Engineer: The target is a rhodanese-like domain-containing protein from Actinomycetota.

Target sequence: MTDWEHPADAATAAGYFSARLACETDCADVAVARADPDLGGRLVVIDARSADAYAAGHLPGAVRLPEPTVESLAAFGDDALLVTYCWGPHCNGATKLASRIAALGFGVREMLGGVWGWQQEGFELETQS

Starting minibinder: VPPLLDPDEDWSDDERRAFRRYPAWALGRIADKLEALGEDDPEARAALEARMRRWRRLWFLLR

The two are predicted to dock like this:
């Protein structure tokens, strides 16, 4: 039951909702960024799914990073824009991976639709082995 | 019209509920883009409206 009489204070609410806007993105915005001549080369799309799922179809240019380290993340470059994704809205793998990346000191967003949302927008997958 | 991922798989009520939240969120983001766009770009407006129709239909089907 919602406790309508005791909302979070304004500062707490402002921080929470601002963080959501800064940490989340959608499939259409990722597709636009990929095609952008300035952003496209900076975007690093990280598939949080298993190796088998990745091989069966992943976002174009996406990479797997099952064990992120400061070294592996820094290798993407100082201006890298990191984005994680998983299967879809029911899956927390991308959230867990983003949390680990952030704990290592790197900016990151989660693409909330995952592969499911990507395909619902009509975008193609890549099937590299 | 792109198919649902794993169209032969039966979704649980919890899965349907989780997947339904994304169309609602996407609709809000598209509505914001339409409001910001105004009347300046009819092709961009039409594309956003088409996306909105697809997400609204999916949201309804997942209820």
């Amino acid at each position: 039951m919602t406790d309508w009489e005791h909302p979070a204070d304004a500062a707490t609410a402002a921080g929470y909702f601002s963080a959501r806007l800064a940490c989340e993105t959608d499939c259409a915005d990722v597709a636009v960024a990929r095609a952008d001549p300035d952003l496209g080369g900076r975007l690093v799309v990280i598939d949080a799914r298993s190796a088998d799922a990745y091989a069966a179809g992943h976002l174009p240019g996406a990479v797997r990073l099952p064990e992120p380290t400061v070294e592996s993340l820094a290798a993407f470059g100082d201006d890298a824009l990191l984005v994680t994704y998983c299967w879809g809205p029911h899956c927390n793998g991308a959230t867990k991976l983003a949390s680990r990346i952030a704990a290592l000191g790197f900016g990151v967003r989660e693409m909330l639709g995952g592969v499911w949302g990507w395909q619902q927008e009509g975008f193609e997958l890549e099937t590299q082995s | 019209v792109p198919p649902l991922l794993d169209p032969d798989e039966d979704w649980s009520d919890d899965e349907r509920r989780a997947f339904r939240r994304y169309p609602a969120w996407a609709l809000g983001r598209i509505a914001d883009k339409l409001e910001a766009l105004g009347e300046d770009d009819p092709e961009a407006r039409a594309a956003l409206e088409a996306r909105m129709r697809r997400w609204r239909r999916l949201w309804f089907l997942l209820r």

Analyst: Every structure, gain and loss here is a computational estimate rather than a measurement.

Engineer: The first trial is W25F with R29A. Binder Trp25 rests against target Thr25, Asp26 and Leu112, while binder Arg29 forms salt bridges with target Asp26 and Asp29. Tell me plainly whether the pair helps or harms binding.

Analyst: It harms predicted binding greatly, leaving no reliable pose. A smaller ring and a lost positive charge may both weaken the hold on this acidic patch.

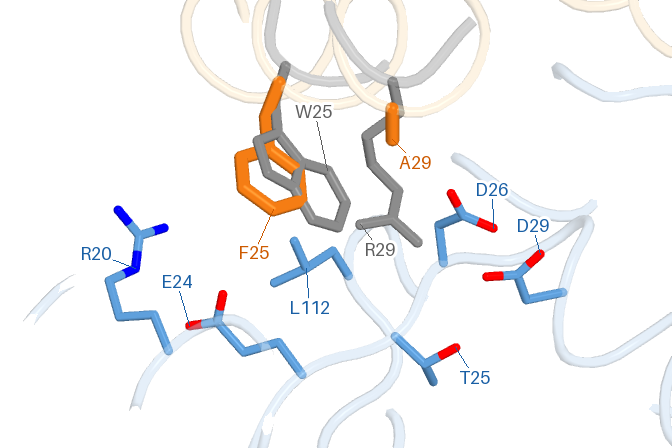
W25F and R29A near target Thr25, Asp26, Asp29 and Leu112, with old side chains gray, new ones orange and target residues blue. These views use one predicted model apiece and draw its polar contacts as dashes; the text counts only contacts that most of the models share.

Engineer: Next come L5M, A18K, Y22F and W25Y. Binder Leu5 grazes the target, and Ala18 meets target His90. Binder Tyr22 lies against target Pro89, Leu112, Gly113 and Trp116 and hydrogen-bonds to the Cys27 backbone. Is this set an improvement or a liability?

Analyst: A large predicted liability, with placement uncertain. Phenylalanine lacks the hydroxyl for that bond, though any of these mutations could contribute.

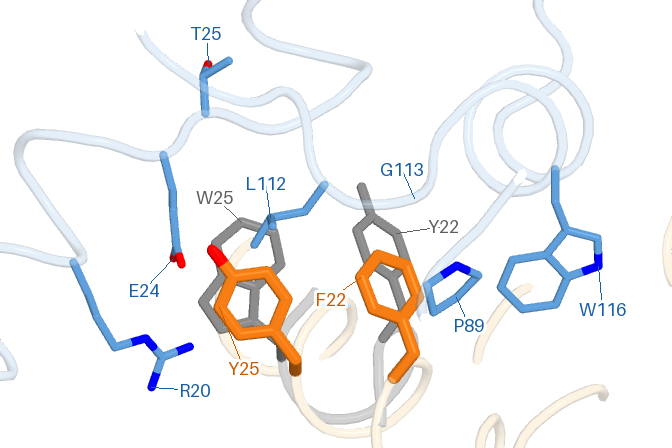
Y22F and W25Y near target Thr25, Pro89, Leu112 and Trp116.

Engineer: P2S, Y22W, W25D and L58E change those same aromatics, plus binder Pro2, which skims target Gln119, and Leu58, which contacts target Trp116 and Gln120. If built, would this beat the incumbent, still our starting design?

Analyst: Probably not; it is predicted to fall far short, without a dependable pose. Aspartate may repel target Asp26, and glutamate seems poor cover for target Trp116.

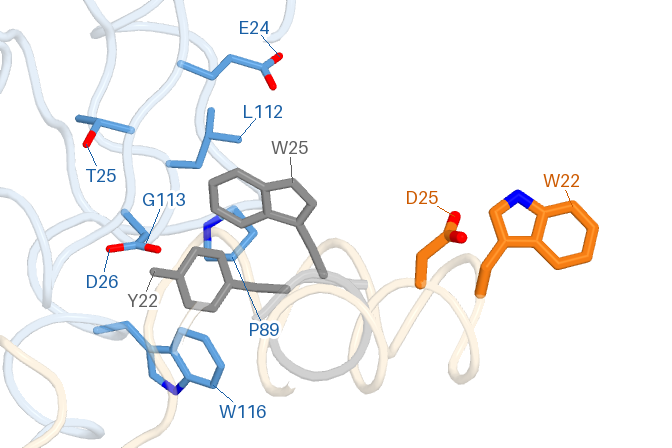
Y22W and W25D overlaid on the earlier pose, near target Asp26, Pro89 and Leu112.

Engineer: W25K and R29H replace the binder's tryptophan and arginine beside target Asp26. Do they help or harm?

Analyst: They harm modelled binding severely, and no clear arrangement emerges. Lysine offers a complementary charge but presumably cannot replace a broad ring, while histidine is shorter than arginine and mostly neutral.

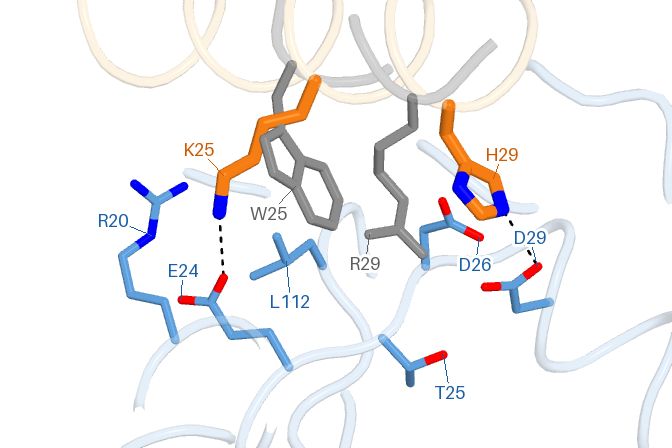
W25K and R29H near target Thr25, Asp26, Asp29 and Leu112.

Engineer: P2A, P3F, L5Q and Y22R alter the binder's lightly engaged opening loop and its tyrosine against target Pro89 and Leu112. Do they improve binding or weaken it?

Analyst: They weaken it sharply in the prediction. The new contacts are unresolved, but arginine may be a poor fit for that largely nonpolar surface.

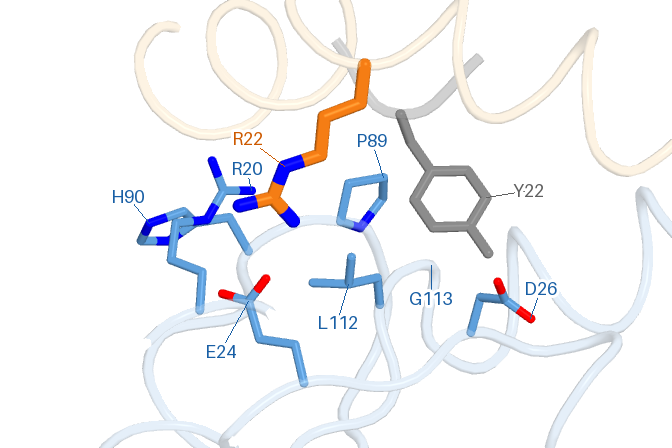
Y22R near target Pro89, His90, Leu112 and Gly113.

Engineer: Binder Trp11 leans on target Trp116, and binder Arg51 pairs with target Glu121. Would a W11P, R51K variant outbind the incumbent?

Analyst: It is expected to fall far behind, and its position is unclear. Proline removes an aromatic contact and constrains the loop, while lysine keeps the charge with less reach. Either could matter.

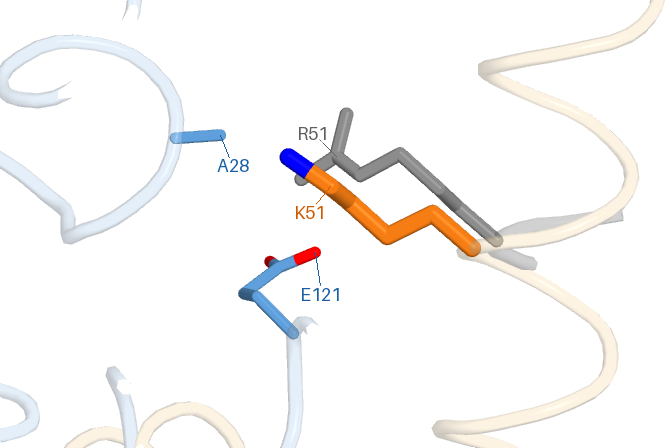
R51K overlaid on the earlier pose, near target Ala28 and Glu121.

Engineer: Now E9P with W55Y. Binder Glu9 has no lasting contact. Binder Trp55 covers target Trp116, Gln120 and Glu121, hydrogen-bonding to the last. Plainly, help or harm?

Analyst: Harm: predicted binding is worse, with no trustworthy pose. Tyrosine may not reproduce tryptophan's shape and bonding geometry, although the proline could also disturb the loop.

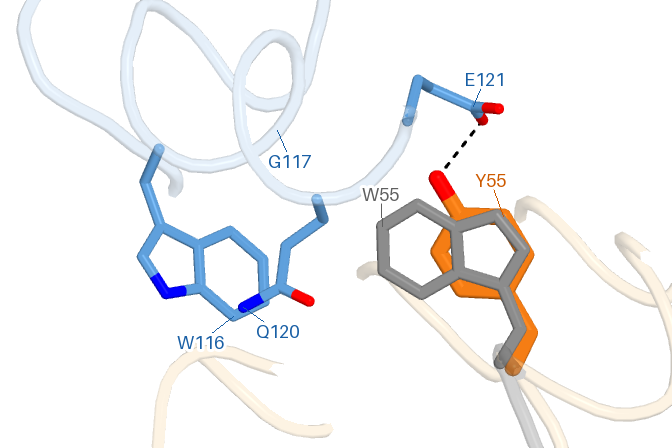
W55Y near target Trp116, Gly117, Gln120 and Glu121.

Engineer: L5I, R29V, R51L and L58F change binder leucines near target Trp116 and the arginines paired with target Asp26, Asp29 and Glu121. Improvement or liability?

Analyst: A major computed liability. No convincing complex forms, plausibly because nonpolar side chains cannot maintain those salt bridges.

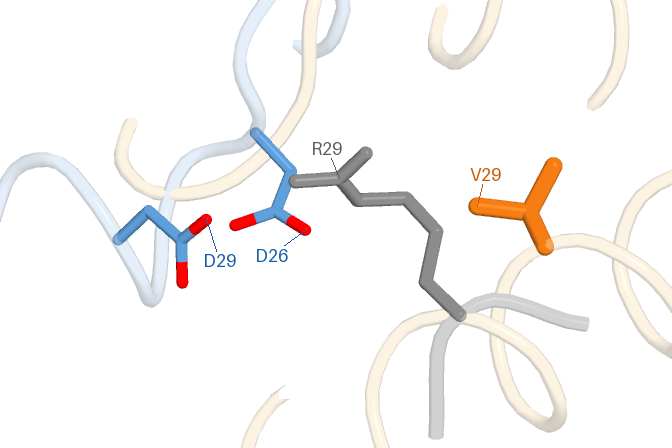
R29V overlaid on the earlier pose, near target Asp26 and Asp29.

Engineer: Take L4K, L5I, Y22F and R51L. Binder Leu4 touches target Trp116, while the tyrosine and arginine bond to target Cys27 and Glu121, respectively. Assuming this were built, would it beat the incumbent?

Analyst: Probably not; its predicted binding is far worse and its placement doubtful. Losing the hydroxyl and the arginine's charge could explain that, but neither change is tested alone.

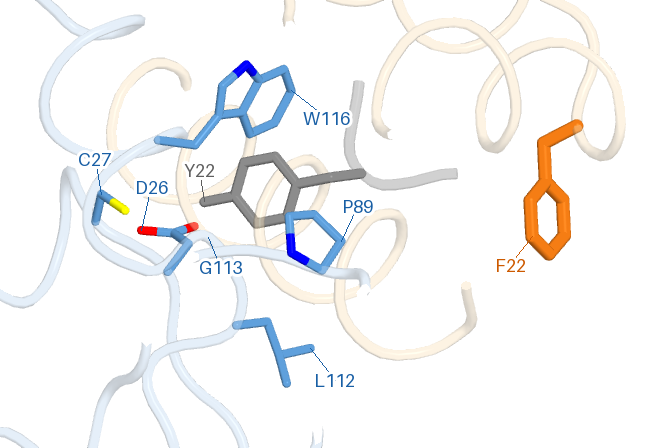
Y22F overlaid on the earlier pose, near target Cys27, Pro89 and Trp116.

Engineer: This trial combines L5M, A18S, R51A and R54E. Binder Arg54 only brushes target Gln120 and Glu121, near binder Arg51's salt bridge. Does the set help or harm?

Analyst: It does great harm to predicted binding, and the contacts cannot be placed. Removing both arginines and adding an acid may make this helix repel target Glu121.

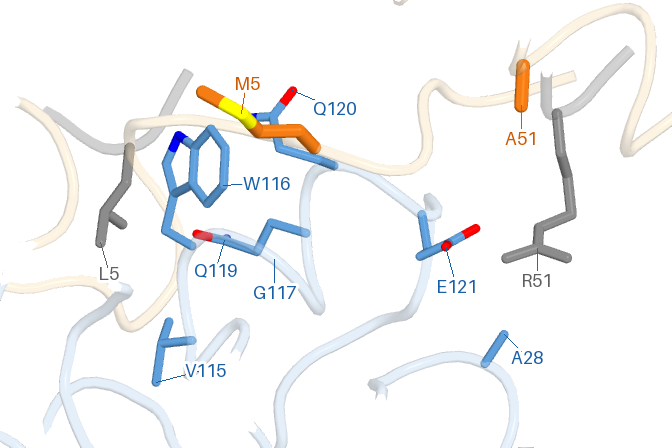
L5M and R51A overlaid on the earlier pose, near target Trp116, Gln120 and Glu121.

Engineer: L5I, W25M, W55H and L58I alter binder side chains around target Leu112, Trp116 and Gln120. Do they improve binding, or are they a liability?

Analyst: A heavy liability, as modelled, with no settled pose. Methionine and histidine probably cover less target surface than the tryptophans do.

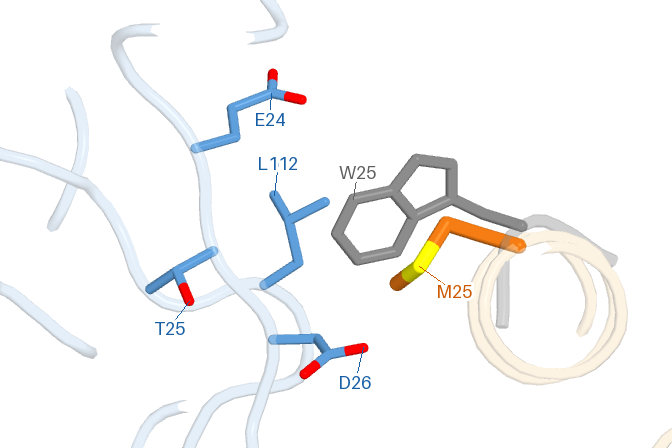
W25M near target Glu24, Thr25, Asp26 and Leu112.

Engineer: Consider P3E, A18G, Y22E and R29P. Binder Pro3 has no stable partner, while the others face target His90, Pro89 and Asp26, respectively. Would this variant overtake the incumbent?

Analyst: It is predicted to trail badly, without a credible pose. Besides removing contacts, glycine and proline may destabilize the binder's first helix.

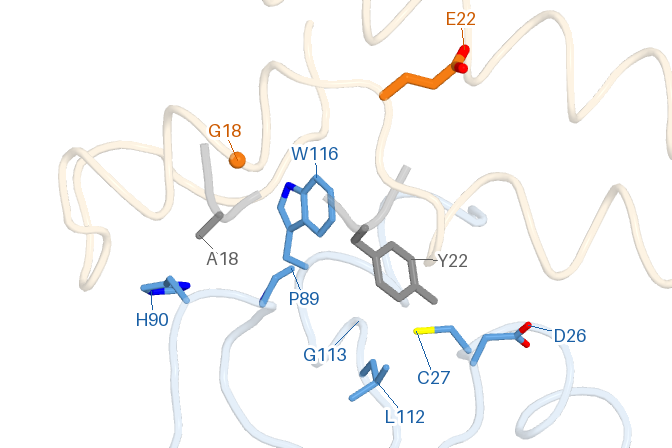
Y22E and A18G overlaid on the earlier pose, near target Cys27, Pro89 and His90.

Engineer: L5M, W11I, F19H and W55H all sit around target Trp116, with binder Phe19 also touching target Pro89 and His90. Tell me whether they help or harm.

Analyst: They harm computed binding substantially. The pose is uncertain, but smaller or more polar side chains likely erode the aromatic cluster around target Trp116.

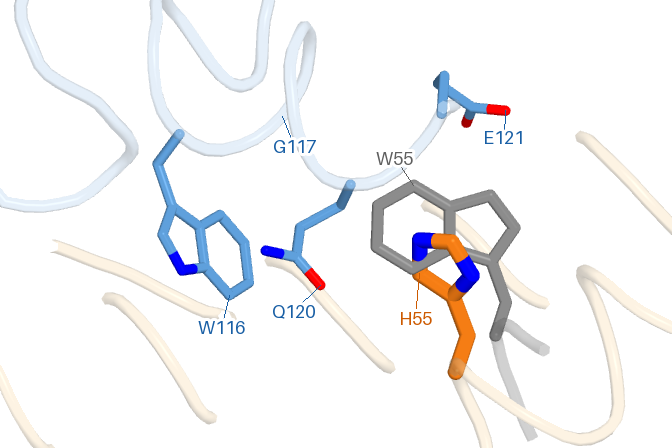
W55H near target Trp116, Gly117, Gln120 and Glu121.

Engineer: What about A26L and E43A? Neither binder Ala26, in the first helix, nor Glu43, in the second, touches the target consistently. Improvement or liability?

Analyst: A large predicted improvement, making this the incumbent. Binder Leu26 now rests on target Asp26, while Ala43 makes no regular contact. Binder Arg51 gains a salt bridge to target Asp26, and binder Glu15 and Ala18 reach target His90 and Pro89, respectively. Binder Tyr22 loses its bond to target Cys27, Pro23 leaves target Trp116, and Trp25 leaves target Thr25. Leucine may fill a gap, though its effect cannot be separated from that of E43A.

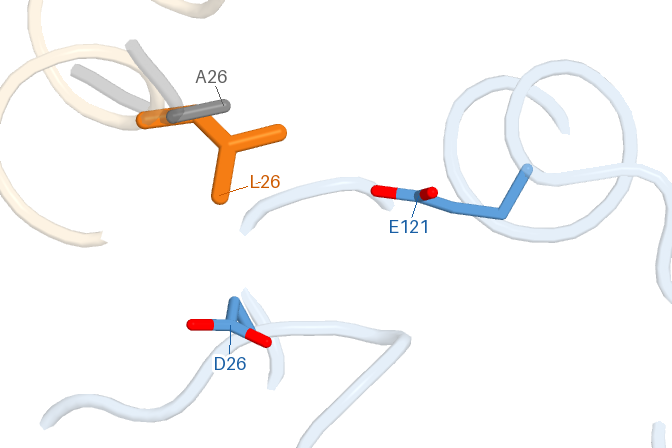
A26L near target Asp26 and Glu121.

Engineer: On that background come L4P, D8P, E39D and A44E. Binder Leu4 now only grazes target Trp116 and Gln120, and the others lack steady contacts. If built, would this beat the incumbent?

Analyst: Most likely, yes. Predicted binding is better, and all four mutations carry forward. Binder Pro4 makes a backbone hydrogen bond to target Trp116, while the other new residues remain unengaged. Binder Pro3 meets target Trp116, and Leu5 gains contact with target Gln119 and a backbone hydrogen bond to target Gln120. The recently gained contacts of binder Glu15 and Ala18 disappear. The prolines may stiffen the loop in a useful shape, though no mutation is isolated.

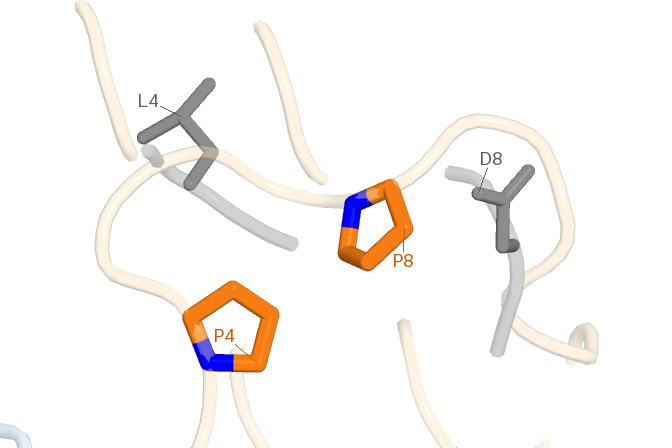
L4P and D8P, with the old binder overlaid on the new pose.

Engineer: Next are L5D, F19L, R29V and R54L. Binder Leu5 holds target Gln119 and Gln120, and Phe19 meets target Pro89, His90 and Trp116. Binder Arg29 bridges target Asp26 and Asp29, and Arg54 skims target Glu121. Help or harm?

Analyst: Severe predicted harm, so the incumbent stays. No pose is reliable, perhaps because loop packing, an aromatic ring and salt bridges are sacrificed together.

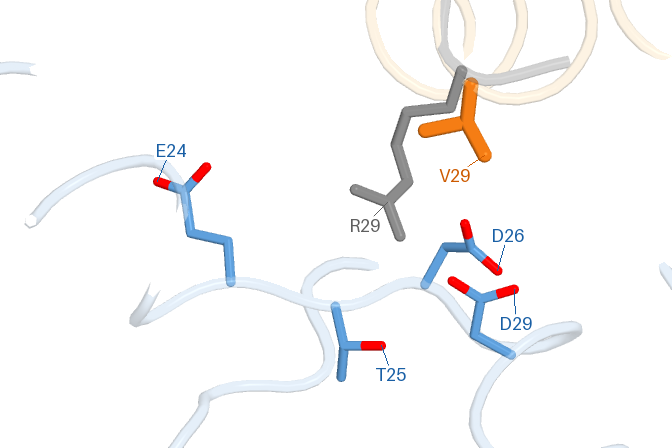
R29V overlaid on the earlier pose, near target Asp26 and Asp29.

Engineer: Which design is best overall?

Analyst: The one carrying L4P, D8P, A26L, E39D, E43A and A44E. It is predicted to bind far better than the start, with a confidently modelled interface.

Final sequence: VPPPLDPPEDWSDDERRAFRRYPAWLLGRIADKLEALGDDDPAERAALEARMRRWRRLWFLLR

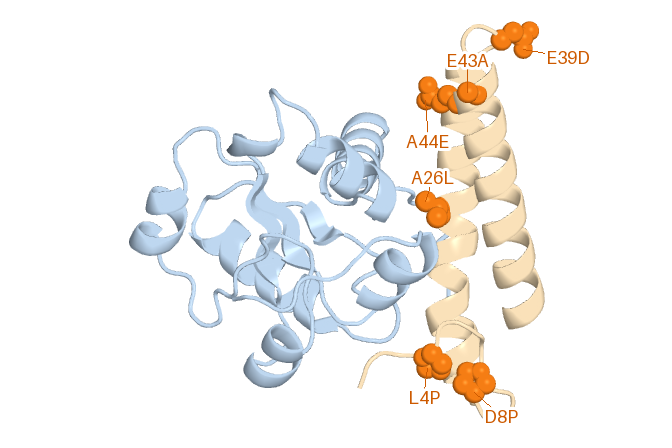
The final complex, with the target pale blue, the binder pale orange and side chains differing from the start as orange spheres.

Engineer: What does this target want from a binder?

Analyst: The predictions favor broad aromatic and nonpolar cover. Binder Phe19, Tyr22, Trp55 and Leu58 surround target Trp116, while binder Trp25 covers target Thr25, Asp26 and Leu112. Rings that also donate hydrogen bonds appear useful: in the final model, binder Tyr22 again bonds to the target's Cys27 backbone, and Trp55 to target Glu121.

They also favor long, positive side chains at binder positions 29, 33 and 51, facing the target's acidic Asp26, Asp29 and Glu121. The gains accompany leucine at binder position 26 and a proline-rich opening loop whose backbone bonds to target Trp116 and Gln120.

They argue against shrinking or charging the aromatics, removing the bridging arginines, or putting helix breakers in the contact helix. Since every trial combines mutations, this overall pattern is better supported than any single substitution.